Engineer: The target is a bacterial deoxygluconate dehydrogenase: MFSYLGGQWSPAYSATKHALAGFTKAYCDELGQYNIQVNGIAPGYYATDITLATRSNPETNQRVLDHIPANRWGDTQDLMGAAVFLASPASNYVNGHLLVVDGGYLVR

The starting minibinder is: MSFSKEVIEKLFELAEEAMFGGDPEELLDEVVEVLLENIENKKLRKVVRKMKRFIDREAEEAESEEERRMIYKALLLNMVIIFVKNAQ

Computed backbone of the complex, before any changes:
Amino acid sequence: MFSYLGGQWSPAYSATKHALAGFTKAYCDELGQYNIQVNGIAPGYYATDITLATRSNPETNQRVLDHIPANRWGDTQDLMGAAVFLASPASNYVNGHLLVVDGGYLVR
Amino acid sequence: MSFSKEVIEKLFELAEEAMFGGDPEELLDEVVEVLLENIENKKLRKVVRKMKRFIDREAEEAESEEERRMIYKALLLNMVIIFVKNAQ
């Protein structure tokens, strides 16, 4: 059970995290000359079309949820509120930050 | 740069649709079109096009369709955040 979740989920999740980190770093650096803030969101595991197969399989679903302190998949409101915050004046002192929105996945 | 409320709402609708249901590659094309139509600064329009190419390149390196779609979804969302923040 442990090797299944680790092997099957890590590649897609890790590739997305690498792309996000590279994007944020490259454009924070380039856009600083225009006085433009560059922040982003790193989503955890969300109830989407991509995760449907995993969420529908009781064993893989439970394996993912065991790793998430919030004990649930993320949904639209969990993500889009953070997006509004980062896109608003409320984030005027935040720059170069990748905000993890994952229900606690990374701490466990 | 400055975006109308209608443009901001459209960009967030596209990002939400890309994250939760739609085809994120097609939706990225729509995001880029909206940005290019509403950004007057030529240097920033070039950055929009560079970001699109960056995203396509990362997605091309993906080893699965799942990985490819996740890359498009996440980077599209973050592209919208950047430009909406800095258009206010």

Analyst: Every structure and effect here comes from computational prediction, not measurement.

Engineer: The first trial pairs Phe20Ser with Glu67Leu. Phe20, in the binder's first helix, lies against target Tyr46, Thr48, Asp75, Thr76 and Leu79, while binder Glu67, in the fourth, meets target Ala12 and Ala15. How would these edits change the interaction?

Analyst: They are predicted to strengthen it, and become the baseline. Ser20 trades the ring's packing for a hydrogen bond to target Thr76, and Leu67 keeps the alanine contacts. Leucine may suit those methyl groups better than a charge does, but either edit could be responsible.

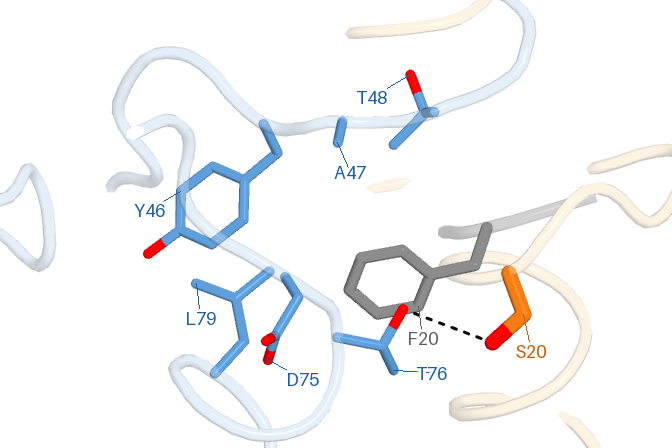
Phe20Ser near target Tyr46, Thr76 and Leu79, with the old side chain gray, the new one orange and target residues blue. These views use one predicted model apiece and draw its polar contacts as dashes; the text counts only contacts that most of the models share.

Engineer: Binder Asn78, in the fourth helix, rests on target Gly40 and hydrogen-bonds to the Ile41 backbone. Does Asn78Ile sacrifice binding strength?

Analyst: Yes, the predicted loss is large. Ile78 touches target Leu20, Phe23 and Gly40 but loses the hydrogen bond. A branched, nonpolar side chain probably fits poorly against this strand's polar backbone.

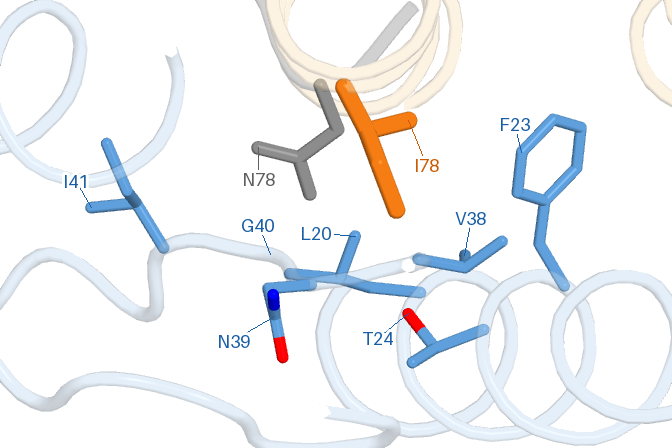
Asn78Ile with target Leu20, Phe23, Gly40 and Ile41.

Engineer: Next come Phe54Gly, Glu66Gln, Ala74Lys and Lys85Arg. Phe54, in the binder's third helix, contacts target Phe23 and Tyr27. In the fourth, Glu66 meets target Ile50, Ala74 meets Leu20 and Pro43, and Lys85 hydrogen-bonds to Gln37, Ser88 and Asn92. Is binding preserved, improved or reduced?

Analyst: Greatly reduced, by prediction. Gln66 and Arg85 keep their partners, and Lys74 adds a hydrogen bond to target Thr16, but Gly54 only grazes target Tyr27. Lost aromatic packing and crowding at binder position 74 are both plausible causes.

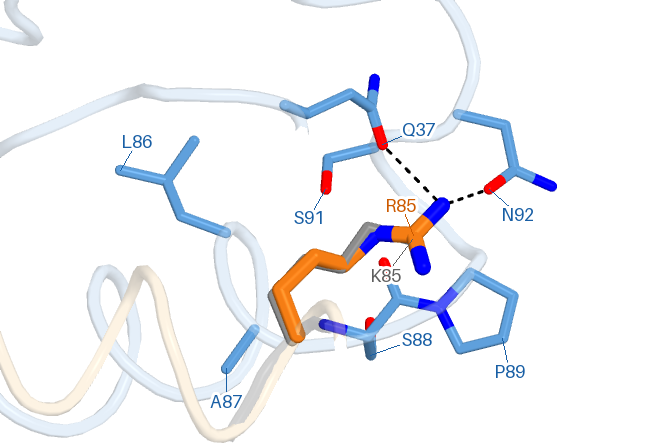
Lys85Arg with target Gln37, Ser88 and Asn92.

Engineer: Take Phe54Ile, Glu66Ala, Ala74Met and Val84Tyr. The first three sites have the contacts just described, and binder Val84 touches target Ala87. Is the interaction likely to be reinforced?

Analyst: No, the model has it undermined. Ile54 reaches target Ala19, Gly22 and Phe23 but loses Tyr27. Ala66 disengages, Met74 exchanges target Leu20 for Ala12, and Tyr84 stays on target Ala87. Again the binder loses its ring at 54 and gains bulk at 74, so the causes remain tangled.

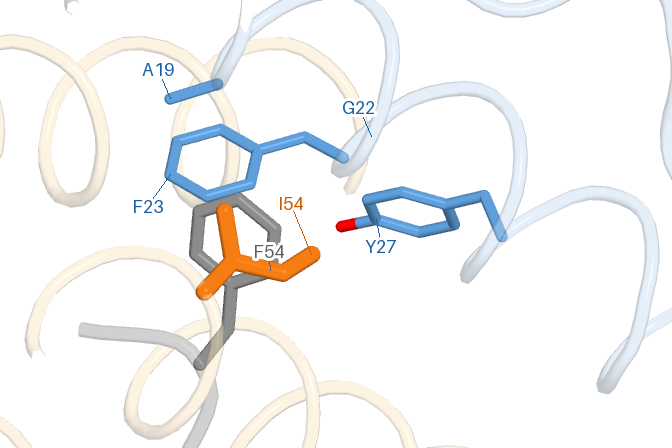
Phe54Ile with target Ala19, Gly22, Phe23 and Tyr27.

Engineer: Indicate whether Ala74Thr alone, at the binder site facing target Leu20 and Pro43, raises, lowers or preserves binding.

Analyst: It lowers predicted binding sharply, although Thr74 keeps both contacts and adds target Thr16. The space probably fits little more than a methyl group, consistent with the lysine and methionine trials. Threonine is also less comfortable in a helix than alanine.

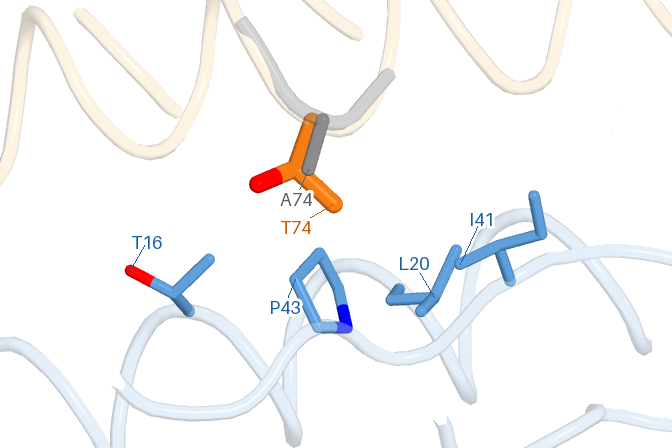
Ala74Thr with target Thr16, Leu20 and Pro43.

Engineer: Binder Leu77, in the fourth helix, sits on target Ile41, and binder Lys85 bonds to target Gln37, Ser88 and Asn92. Would you expect Leu77Phe with Lys85Arg to loosen the hold?

Analyst: Yes, it loosens in the prediction. Phe77 leaves target Ile41 for Leu79, and binder Phe12 loses target Met80 and Ala83. Arg85 stays well connected, bonding to target Gln37, Ser91, Asn92 and the Leu86 backbone. The new ring may displace the first helix, though neither edit is isolated.

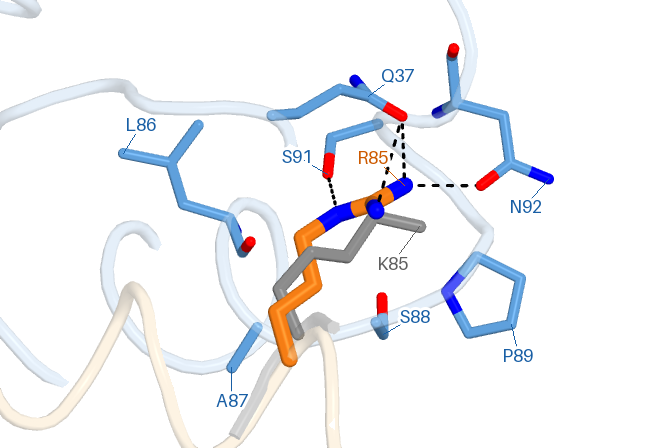
Lys85Arg with target Gln37, Leu86, Ser91 and Asn92.

Engineer: Binder Ile71, also in the fourth helix, just brushes target Thr16. How would Ile71Thr change the interaction?

Analyst: It likely wouldn't change predicted binding, so the baseline stays. Thr71 makes the same glancing contact, suggesting that this position contributes little here.

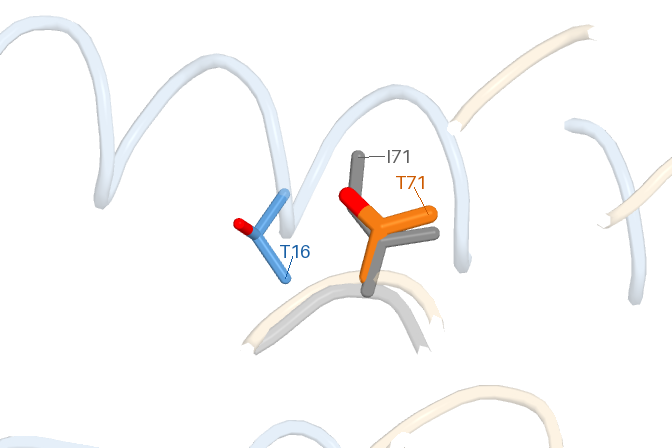
Ile71Thr beside target Thr16.

Engineer: Now Lys50Arg, Glu61Lys, Asn78Ser and Ile81Val. In the binder's third helix, Lys50 forms a salt bridge with target Glu30 and a backbone hydrogen bond to Tyr27, while Glu61 has no lasting partner. Binder Asn78 bonds to target Ile41, and binder Ile81 touches target Ile41, Ala83 and Leu86. Do these sacrifice strength?

Analyst: No, predicted strength is about the same, and the baseline stands. Arg50 keeps the salt bridge and Lys61 remains free. Ser78 touches target Phe23, while Val81 exchanges target Ile41 for Ala87. The hydrogen bond from binder position 78 is gone here too, so isoleucine's earlier problem may have been mostly shape.

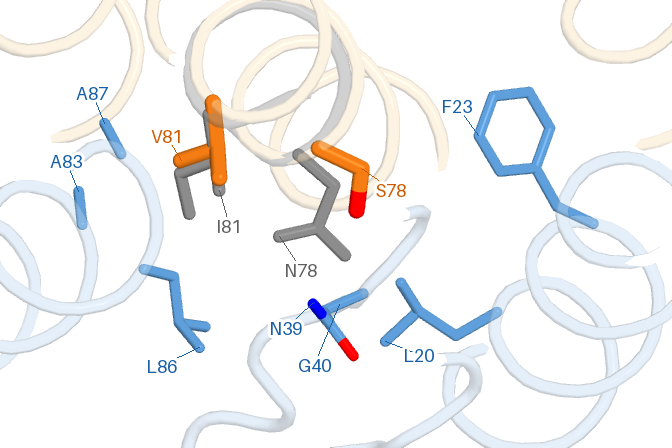
Ile81Val and Asn78Ser with target Phe23, Ala83, Leu86 and Ala87.

Engineer: Binder Phe54 lies against target Phe23 and Tyr27. Following Phe54Met alone, is binding preserved, improved or reduced?

Analyst: The model says reduced. Met54 reaches both rings, but neighboring binder Lys50 loses its bond to target Tyr27, and binder Glu58 loses target Ala19. A flat, rigid ring probably fits this aromatic patch better than a flexible chain, which agrees with the glycine and isoleucine trials.

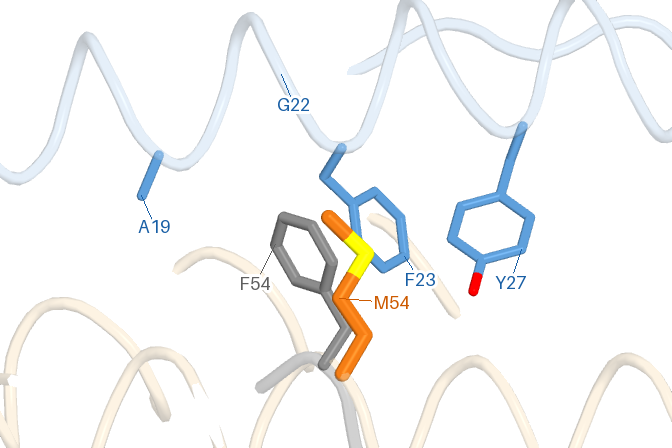
Phe54Met with target Phe23 and Tyr27.

Engineer: Consider Leu67Ala, Lys73Gln, Asn78Ser and Ile81Val. Binder Leu67 covers target Ala12 and Ala15, and binder Lys73 touches target Ile50 and forms a salt bridge with Asp49. Binder Asn78 and Ile81 both meet target Ile41. Is the interaction likely to be reinforced?

Analyst: Yes, it is predicted to be, and this becomes the baseline. Ala67 keeps only target Ala12, Gln73 has no stable partner, and Ser78 and Val81 sit as in their previous trial. Binder Ile71 now rests on target Thr16 and Ala19. Smaller side chains may let the fourth helix settle better, though no single edit can be credited.

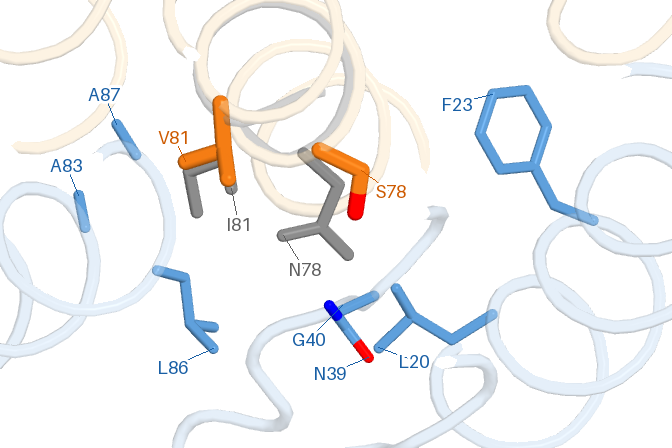
Ile81Val and Asn78Ser with target Phe23, Gly40, Ala83 and Leu86.

Engineer: With binder Ile71 on target Thr16 and Ala19, and binder Leu77 on target Ile41, indicate whether Ile71Ser plus Leu77Phe raises, lowers or preserves binding.

Analyst: The pair lowers it in the model. Ser71 hydrogen-bonds to target Thr16, and Phe77 touches target Ile41, Leu79 and Ala83. Yet binder Phe12 again loses target Met80 and Ala83. That repetition suggests the ring crowds the first helix, although lost packing at binder position 71 could contribute.

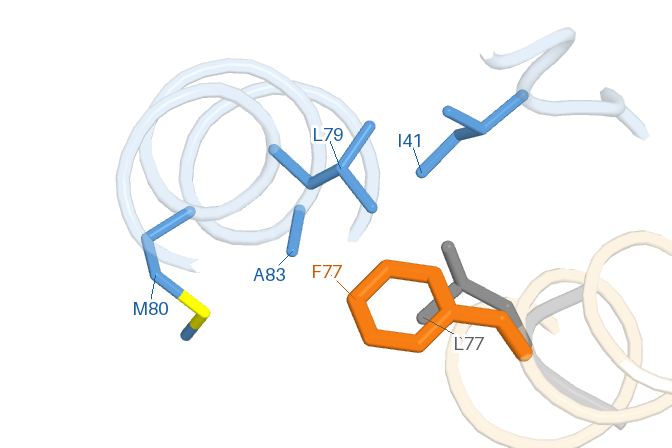
Leu77Phe with target Ile41, Leu79, Met80 and Ala83.

Engineer: Binder Val81 nestles against target Ala83, Leu86 and Ala87. Would you expect Val81Trp to loosen the hold?

Analyst: Yes, the modelled hold is far looser. Trp81 touches target Ile41 and Ala83 but loses Leu86 and Ala87. Binder Phe12 comes off the target, and binder Glu16 loses its hydrogen bond to target Gln77. Tryptophan is probably too large for a site that accepts valine or isoleucine.

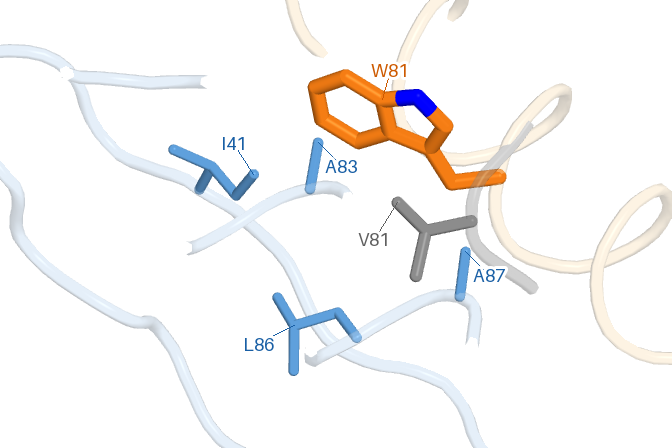
Val81Trp with target Ile41, Ala83, Leu86 and Ala87.

Engineer: How would Met51Gln, Ala67Val, Leu75Met and Val81Ile change the interaction? Binder Met51 touches target Phe23 and Tyr27, Ala67 meets target Ala12, Leu75 meets target Leu20 and Phe23, and Val81 sits as just described.

Analyst: They are predicted to weaken it greatly. Gln51 and Val67 keep their partners, Met75 adds target Ala19, and Ile81 exchanges target Ala87 for Ile41. Those contacts don't explain the drop. One possibility is that polar glutamine suits the target's aromatic patch poorly.

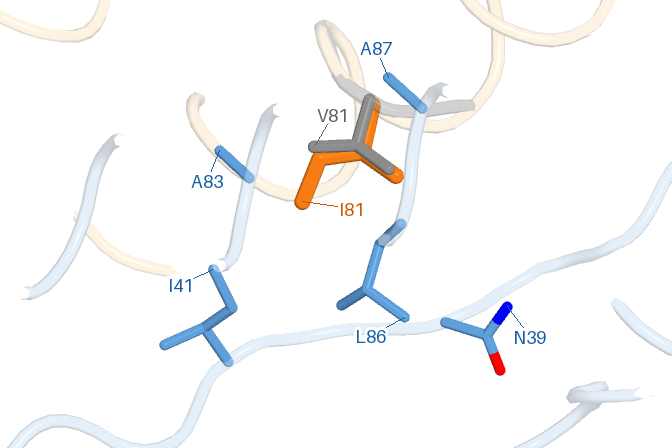
Val81Ile with target Ile41, Ala83, Leu86 and Ala87.

Engineer: Binder Glu58 touches target Ala19, and binder Ile82, in the fourth helix, touches target Val38. Do Glu58Ser and Ile82Glu sacrifice strength?

Analyst: Yes, a great deal of predicted strength. Ser58 hardly reaches target Ala19, while Glu82 stays against target Val38. Placing a charge on that nonpolar surface is probably costly, but the serine may share the blame.

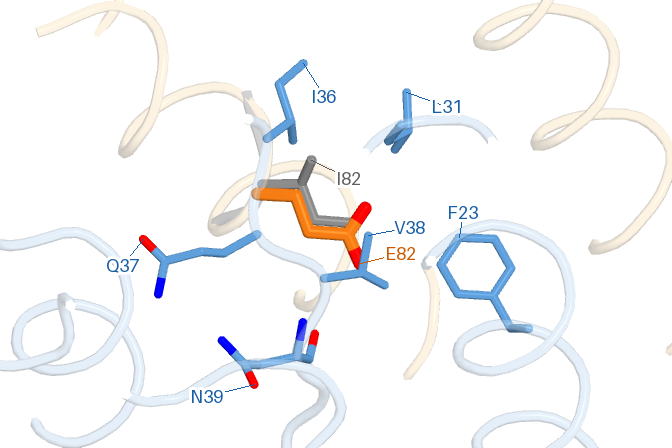
Ile82Glu with target Phe23, Ile36 and Val38.

Engineer: Binder Phe54 now covers target Gly22, Phe23 and Tyr27, and binder Gln73 has no regular contact. Following Phe54Pro and Gln73Asn, is binding preserved, improved or reduced?

Analyst: The prediction is a steep reduction. Pro54 scarcely meets target Tyr27, and Asn73 remains unengaged. Losing the ring is the likelier cause, and proline may also distort the third helix.

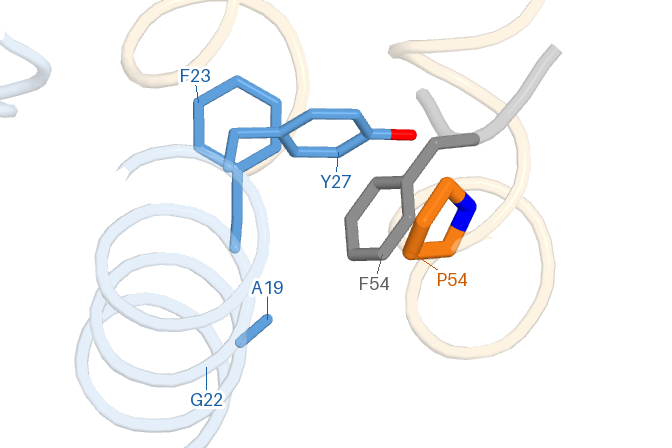
Phe54Pro with target Gly22, Phe23 and Tyr27.

Engineer: Is the interaction likely to be reinforced by Ile82Pro, where the binder's isoleucine rests on target Val38?

Analyst: Yes, the prediction has it reinforced, making this the baseline. Pro82 keeps that contact, binder Ser78 gains a hydrogen bond to the target's Ile41 backbone, and binder Met79 reaches target Phe23. Proline usually disrupts helices, but it is compact and uncharged, and a small bend near this helix's end might improve the fit.

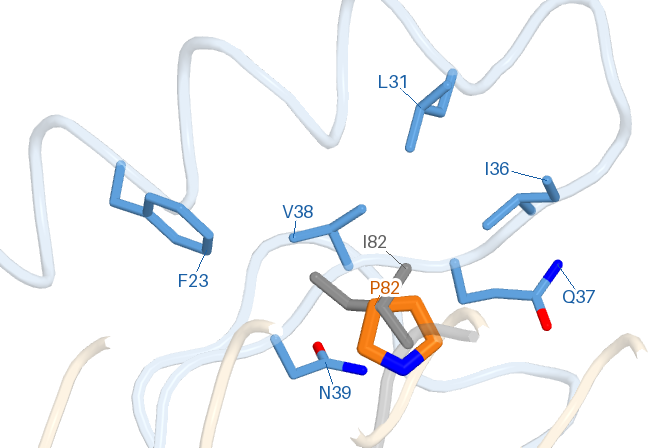
Ile82Pro with target Phe23, Ile36 and Val38.

Engineer: Which design is best overall?

Analyst: That one, with far better predicted binding than the start. It carries Phe20Ser, Glu67Ala by way of leucine, Lys73Gln, Asn78Ser, Ile81Val and Ile82Pro: MSFSKEVIEKLFELAEEAMSGGDPEELLDEVVEVLLENIENKKLRKVVRKMKRFIDREAEEAESEEARRMIYQALLLSMVVPFVKNAQ

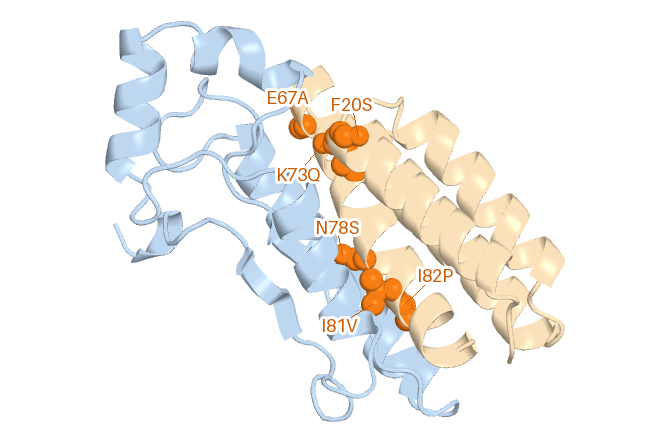
The whole final complex, with the target pale blue, the binder pale orange and side chains that differ from the start as orange spheres.

Engineer: What does this target want from a binder?

Analyst: The predictions favor nonpolar cover for target Phe23 and Tyr27, supplied by the binder's aromatic Phe54 along with Met51 and Leu75. Along the fourth helix they favor compact side chains: Ala74 against target Leu20, Ser78 at the Ile41 backbone, Val81 against Ala83, Leu86 and Ala87, and Pro82 on Val38. Binder Leu77 sits on target Ile41, seemingly leaving room for binder Phe12 to reach target Met80. At the edges, binder Lys50 pairs with target Glu30, and binder Lys85 hydrogen-bonds to target Gln37, Ser91 and Asn92.

The predictions argue against replacing the binder's ring at 54, enlarging 74, or putting isoleucine at 78 or tryptophan at 81. Less certainly, since these edits came with others, they disfavor a ring at 77, a polar residue at 51 and a negative charge at 82.